Designing a minibinder for the UPF0339 protein

The target is the UPF0339 protein from Actinomycetes.

Target sequence: MGRENVSGGGTMAGKFELYTDKAGKYRWRLKAGNGEIIAVGEAYESRAGCMNGIESVKRNAPLAEVKELMPH

Starting minibinder sequence: SNLVVLTFRSEADIPAIIEEVKRRGQVLVLIDSPDPREIEAFLRALREELGVDEEFSELVRDIVRKRGKGLLLMLPRRRRQ

This is the structural model for those sequences.
Amino acid sequence: MGRENVSGGGTMAGKFELYTDKAGKYRWRLKAGNGEIIAVGEAYESRAGCMNGIESVKRNAPLAEVKELMPH
Amino acid sequence: SNLVVLTFRSEADIPAIIEEVKRRGQVLVLIDSPDPREIEAFLRALREELGVDEEFSELVRDIVRKRGKGLLLMLPRRRRQ
């Protein structure tokens, strides 16, 4: 009944955290289940932009191509 | 636009990474080097070529110095300005 859940599910799942930086811009970070920060991005001017950034990662990262770079 | 993951392993990768960010507008970069000298060169290029701010640079520097490689970076913010 405490459908709140979060405690049980969080042990293996990572989470995105949205916060404001010192300049008042919006940032996100991705933490693994052990609390380790595994991904970060640049700041956004708006919260909606930051949320869109998070959604872009969630939607595209599993399908993203890993590209081997070739020296120029 | 399709999201790609690029790997940063050394300073030699920097020109290609910057070019891809400018061309695509958004990429993920996997930090695959723990070498502080190479990280500083990369962060400098990000500041000079893409305008990333100092807080981003300090964040990346701190994480890599403490944990080594494995950090993913979502770049860039430039296109959204």

All structures and changes in binding described here are computational predictions, and none has been checked by experiment.

What happens when the starting binder receives R67E and L73F together? It is predicted to bind far worse, and both mutations are dropped. Arg67, in the binder's third helix, forms a salt bridge with target Glu36 and a hydrogen bond to the backbone of target Ile37, while Leu73, in the third strand, only grazes target Val40. The mutant cannot be placed reliably on the target. Glutamate might repel Glu36, or the ring might crowd its neighbours, but the two effects cannot be separated.

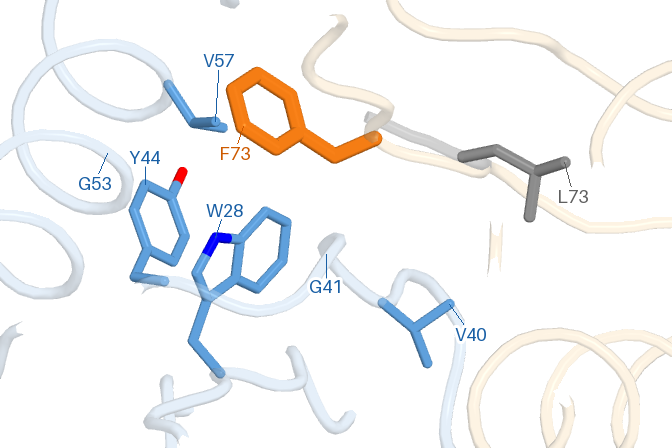
L73F near target Trp28, Val40, Tyr44 and Val57, with the old side chain in gray, the new one in orange and target residues in blue. Only one of the repeated predictions is pictured each time, with dashes for its possible hydrogen bonds; some don't hold up in repeat predictions, and the text doesn't count them.

How does E20K, a charge reversal in the binder's first helix, fare? Predicted affinity decreases, so the starting design stays. Glu20 forms a salt bridge with target Lys67, and with lysine in its place the model finds no dependable binding arrangement. A likely reason is repulsion between the two positive lysines.

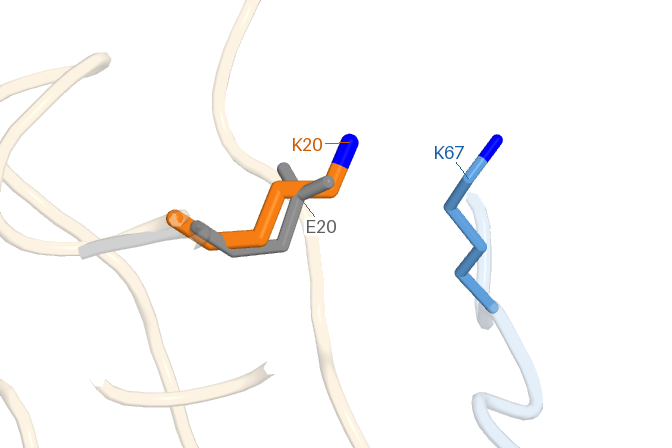
E20K beside target Lys67.

Does L72F, in the binder's third strand, make a difference? Predicted binding is about the same, and leucine stays. Either residue lies against target Ala39 and pairs through backbone hydrogen bonds with target Ile38 and Val40. New contacts appear elsewhere without evident benefit: binder Leu3 with target Ala64, binder Val4 with target Lys67, and binder Glu55 with the backbone of target Lys22.

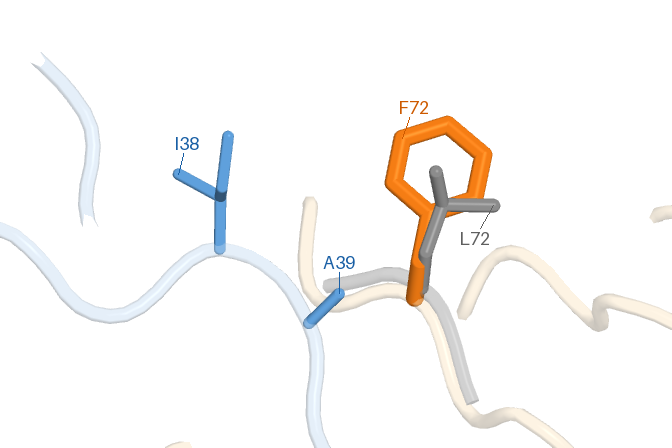
L72F with target Ile38 and Ala39.

What about L72Y at the same position? The modelled interface improves, and this mutant becomes the best design so far. Tyr72 keeps leucine's backbone pairing and its contact with target Ala39, while binder Leu3, Val4 and Asp13 gain contacts with target Ala64, Lys67 and Met70, respectively. Tyrosine differs from phenylalanine only by a hydroxyl, so a polar tip may suit this spot, although no contact shows such a role.

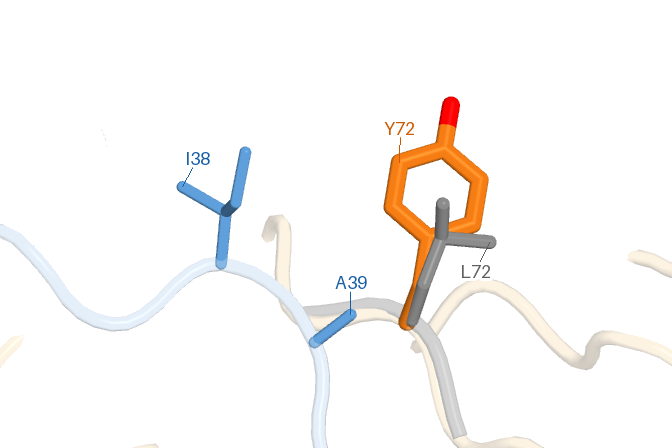
L72Y with target Ile38 and Ala39.

What does Q81S do at the very end of the binder chain? Predicted affinity is essentially unchanged, and the mutation is not kept. Gln81 only brushes target Glu45, and the shorter serine has no lasting partner on the target, which suggests that this position contributes little. Binder Asp13 loses its contact with target Met70 at no apparent cost.

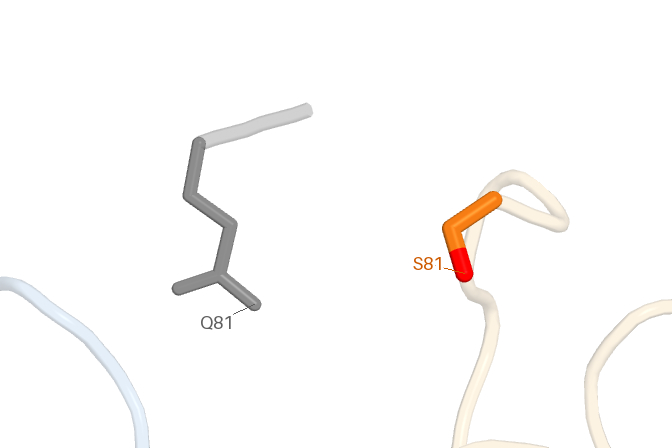
Q81S, with the old binder laid onto the new pose and no target residue near enough to draw.

How does the binder respond to Y72M, which trades the ring for a flexible, nonpolar chain? The mutation is predicted to impair binding, so Tyr72 remains. Methionine preserves the backbone bonds to target Ile38 and Val40 and the contact with target Ala39. Binder Asp13 parts from target Met70, but that also happens harmlessly with Q81S, so the contacts do not explain the decline.

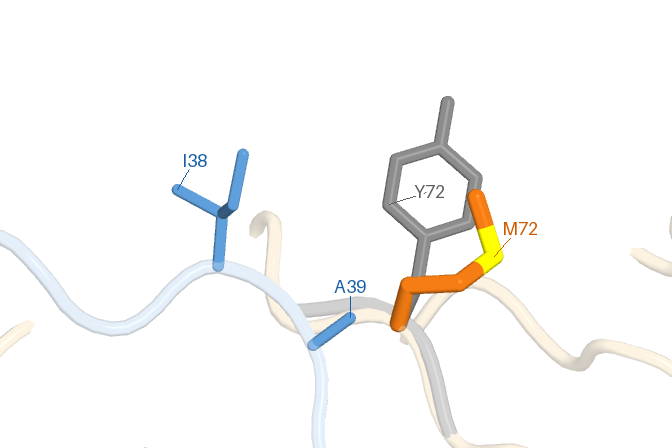
Y72M next to target Ile38 and Ala39.

What follows from P76R, farther along the binder's third strand? This mutant is predicted to bind better and takes over as the best design so far. Pro76 simply rests against target Glu42. Arg76 keeps that contact, hydrogen-bonds to Glu42 through its own backbone, bonds to the backbone of target Ala43 and lies against target Tyr44. Proline has no backbone NH to donate, whereas arginine offers both that and a long side chain rich in donors. These gains plausibly outweigh losses elsewhere, including a hydrogen bond between binder Gln26 and target Ser56.

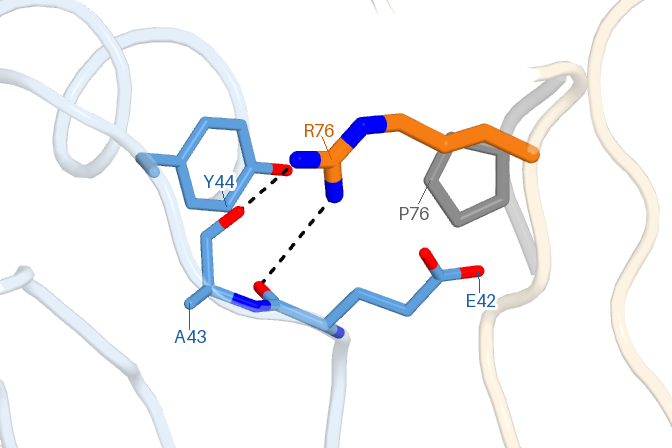
P76R alongside target Glu42, Ala43 and Tyr44.

What is the combined effect of L3H, in the binder's opening loop, and R24W, in its first helix? The modelled interface deteriorates sharply, and neither is retained. His3 keeps leucine's contact with target Asn60 and its backbone bond to target Glu65, but no longer reaches target Ala64. Trp24 removes a positive charge near target Lys67 yet finds no stable contact of its own. These modest shifts do not readily account for so large a drop, and either mutation could be responsible.

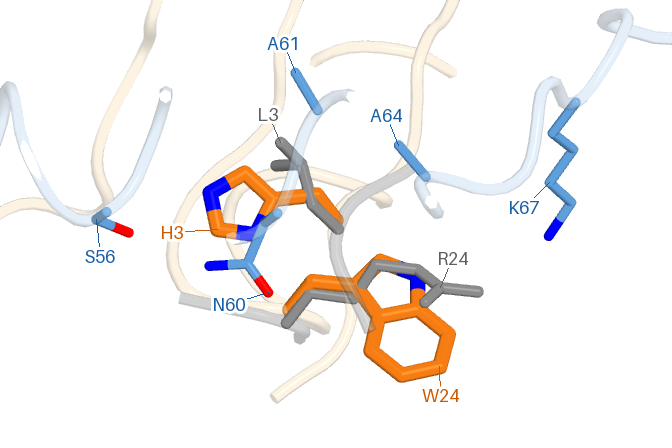
L3H and R24W with target residues including Asn60, Ala64 and Lys67.

What comes of enlarging two hydrophobic binder residues with V5I and M74F? Predicted affinity increases, and both are carried forward. In the first strand, Ile5 keeps the backbone bonds to target Glu65 and Lys67 and the contact with Val66, and now reaches target Ala64 too. In the third strand, Phe74 keeps the backbone bond to target Val40 and touches target Val57 as well as Trp28. The bond from binder Gln26 to target Ser56 also returns. Fuller coverage of nonpolar surface is a reasonable explanation, though the credit belongs to the pair.

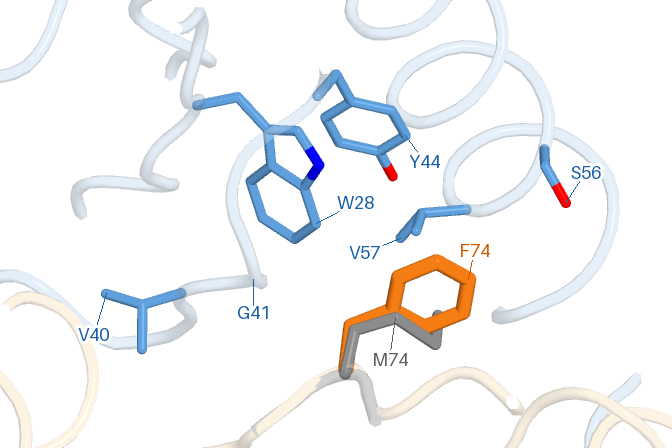
M74F among target Trp28, Val40, Tyr44, Ser56 and Val57.

And if I17K and L73D put charges at two hydrophobic binder positions? The mutant is predicted to bind far worse and is set aside. Ile17, in the first helix, normally sits against target Leu69, and Leu73 lies just within reach of target Val40. No trustworthy model of the new complex emerges. Burying a charge is costly, so either mutation might disturb the interface or the binder's own fold.

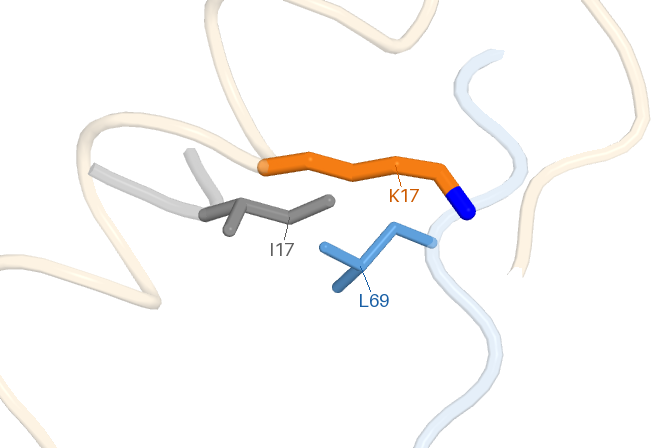
I17K beside target Leu69.

How do R23E, L28Y and R78F perform together? Predicted affinity falls steeply, leaving the best design so far unchanged. In the binder's first helix, Glu23 removes a like charge near target Lys67 but forms no lasting contact. In the final loop, Phe78 loses arginine's faint touch on target Glu42. In the second strand, Leu28 hardly reaches target Ala61, whereas Tyr28 presses against both Ala61 and Val57. This mutant alone cannot show which change does the harm.

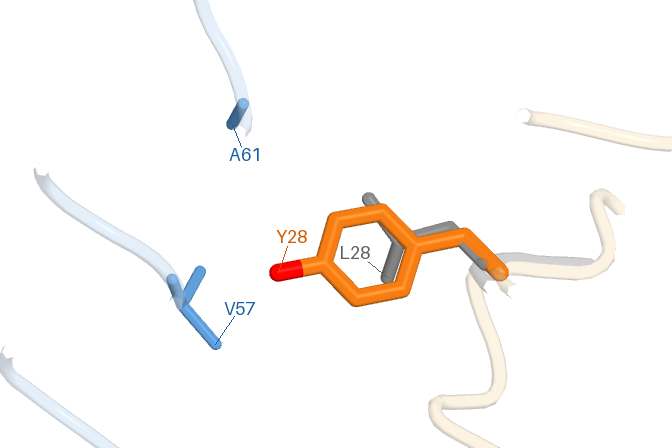
L28Y, from the triple mutant, with target Val57 and Ala61.

What does L28Y do by itself? It too is predicted to impair binding severely, so Leu28 stays, and this mutation could be enough to explain the previous result. Tyr28 gains a contact with target Val57, but binder Leu3 leaves target Ala61, binder Gln26 loses its bond to target Ser56, and binder Arg76 loses its backbone bond to target Glu42. The ring is probably too bulky for the space and displaces other parts of the interface.

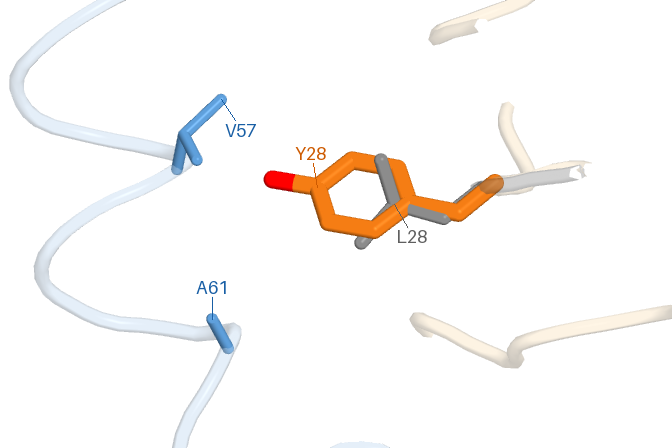
L28Y alone, with target Val57 and Ala61.

What happens when Y72N puts a small polar residue in the binder's third strand? The modelled interface is about as good as before, and tyrosine is kept. Asn72 retains the backbone pairing and the contact with target Ala39, and adds a hydrogen bond to the backbone of target Ile38. That bond may compensate for the missing ring, suggesting that this position need not be aromatic.

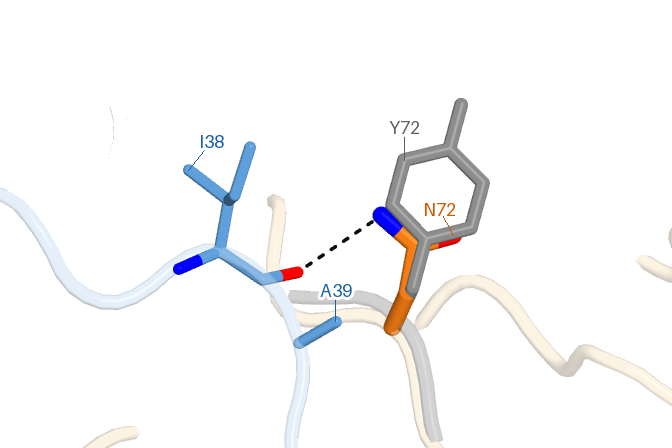
Y72N with target Ile38 and Ala39.

How does V4K, in the binder's first strand, turn out? The mutant is predicted to bind worse and is discarded. Val4 only skims target Ala64 and Glu65, while Lys4 forms a salt bridge with Glu65. However, the salt bridge from binder Arg9 to target Glu68 disappears, as do the backbone bond from binder Arg76 to target Glu42 and the contact of binder Leu3 with target Ala61. The new charge pair seems not to repay these losses, and valine's preference for strands may also matter.

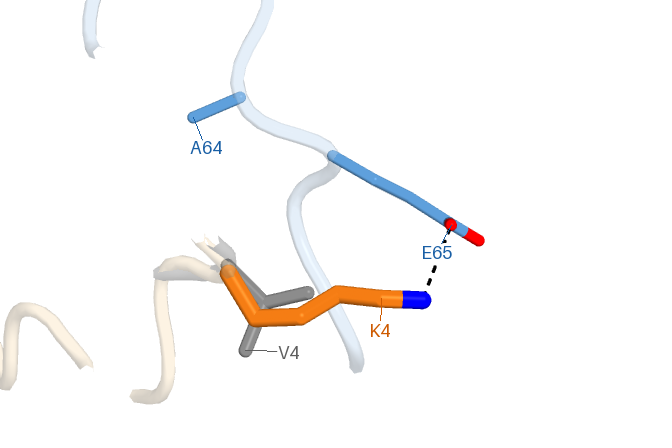
V4K near target Ala64 and Glu65.

What do T7P, A12G and D13N do to the binder's first strand and helix? Together they are predicted to improve binding, and all three join the best design so far. Thr7 has only a glancing contact with target Leu69, whereas Pro7 settles against target Val66 and Glu68. Ala12 has no regular partner, but Gly12 makes a backbone hydrogen bond with target His72, perhaps helped by glycine's flexibility. Asn13 touches target Leu69 just as aspartate does. The group appears to hold the target's C-terminal stretch more closely, though no single mutation can be credited.

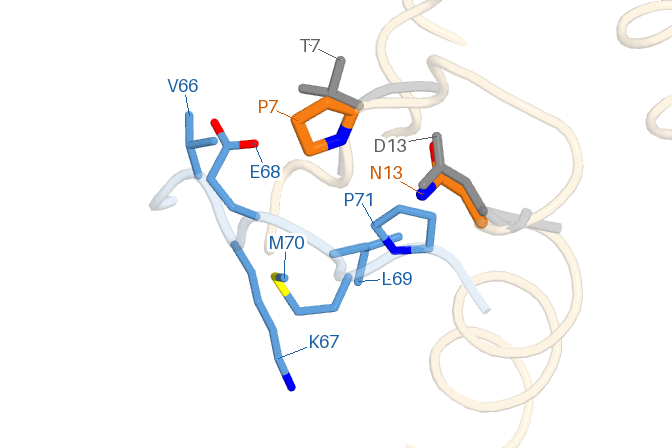
T7P and D13N along the target segment from Val66 to Pro71.

Where does the combination of V4R, R67M and R76I lead? Predicted affinity decreases greatly, and all three are rejected. With no reliable bound structure, only the old contacts offer clues. Binder Val4 is marginal to the interface, but Arg67 bonds to target Glu36 and the Ile37 backbone, and Arg76 to the backbone of target Ala43. Methionine and isoleucine cannot supply those side-chain bonds. Arg4 may contribute as well, given the result with lysine there.

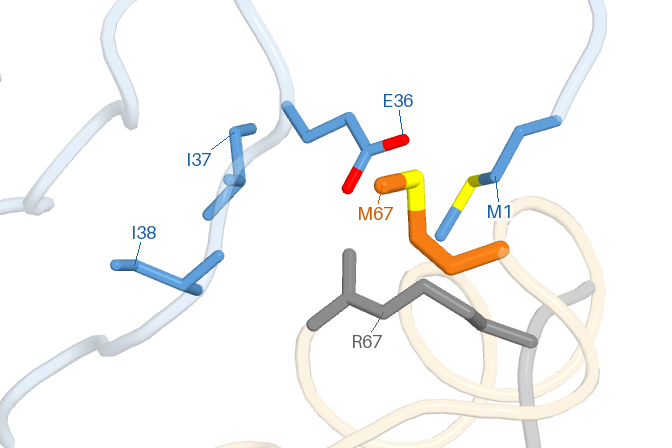
R67M with target Met1, Glu36, Ile37 and Ile38.

Does adding a side chain with G70M, in the binder's third strand, matter? Predicted binding hardly moves, so glycine stays. Like glycine, methionine makes only slight contact with target Ile38, so its extra bulk seems to go unused. A salt bridge appears between binder Lys69 and target Glu36 without a clear gain.

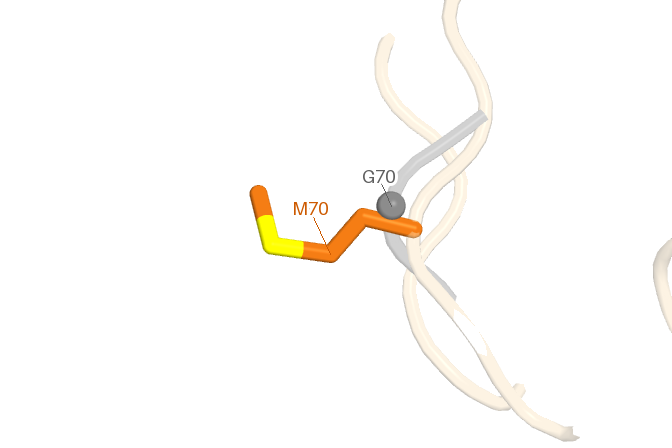
G70M, with no target residue close enough to be drawn.

What is the effect of removing a charge from the binder's third helix with E58Q? The mutant is predicted to bind about equally well and is not adopted. Neither glutamate nor glutamine holds a consistent contact with the target here, which probably explains the indifference.

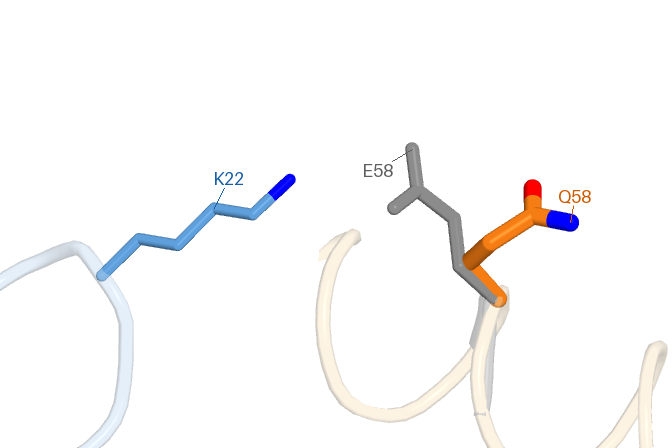
E58Q with target Lys22.

How do E20A and Y72F fare as a pair? Predicted affinity stays roughly level, and the best design so far stands. Binder Ala20 gives up the salt bridge to target Lys67, while Phe72 keeps tyrosine's contacts. Target Lys67 also exchanges a contact with binder Leu6 for one with Val4 and is no longer near binder Arg23. Unless the mutations offset each other, neither the salt bridge nor the hydroxyl is essential in this design, which supports repulsion as the trouble with E20K.

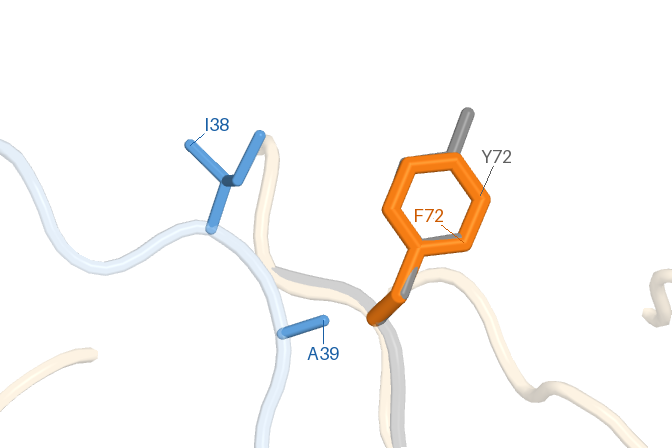
Y72F with target Ile38 and Ala39.

The best design overall carries V5I, T7P, A12G, D13N, L72Y, M74F and P76R, and is predicted to bind far better than the starting binder.

Final sequence: SNLVILPFRSEGNIPAIIEEVKRRGQVLVLIDSPDPREIEAFLRALREELGVDEEFSELVRDIVRKRGKGLYLFLRRRRRQ

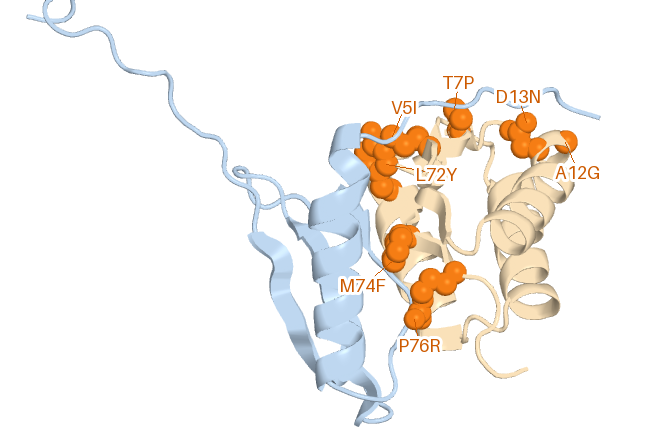
The whole final complex, with the target in pale blue, the binder in pale orange and side chains that differ from the start as orange spheres.

For this target, the predictions favor a binder that pairs its backbone with two stretches of the target and covers the nonpolar surface beside them. Binder positions 72 and 74 pair with target Ile38 and Val40, and position 5 with target Glu65 and Lys67. The larger hydrophobic residues Ile5 and Phe74 are favored as a pair, the first against target Ala64 and Val66 and the second against target Trp28 and Val57. Position 72 does well with tyrosine or asparagine and less well with methionine, while the evidence on phenylalanine is mixed.

Around this core, the predictions favor arginine at binder position 76, where it engages target Glu42, Ala43 and Tyr44, and the combination of Pro7, Gly12 and Asn13 along the target's C-terminal stretch. The best design also keeps positive Arg67 facing target Glu36, hydrophobic Ile17 against target Leu69, and Leu3 and Leu73. Replacing these is predicted to be costly, though each is changed only alongside other mutations.

The predictions disfavor lysine at binder position 20, opposite target Lys67, along with lysine at position 4 and a bulky tyrosine at position 28. The last two each gain a local contact while others are lost across the interface. The mutations tried at binder positions 58, 70 and 81, which have little or no contact with the target, leave predicted binding much as it is.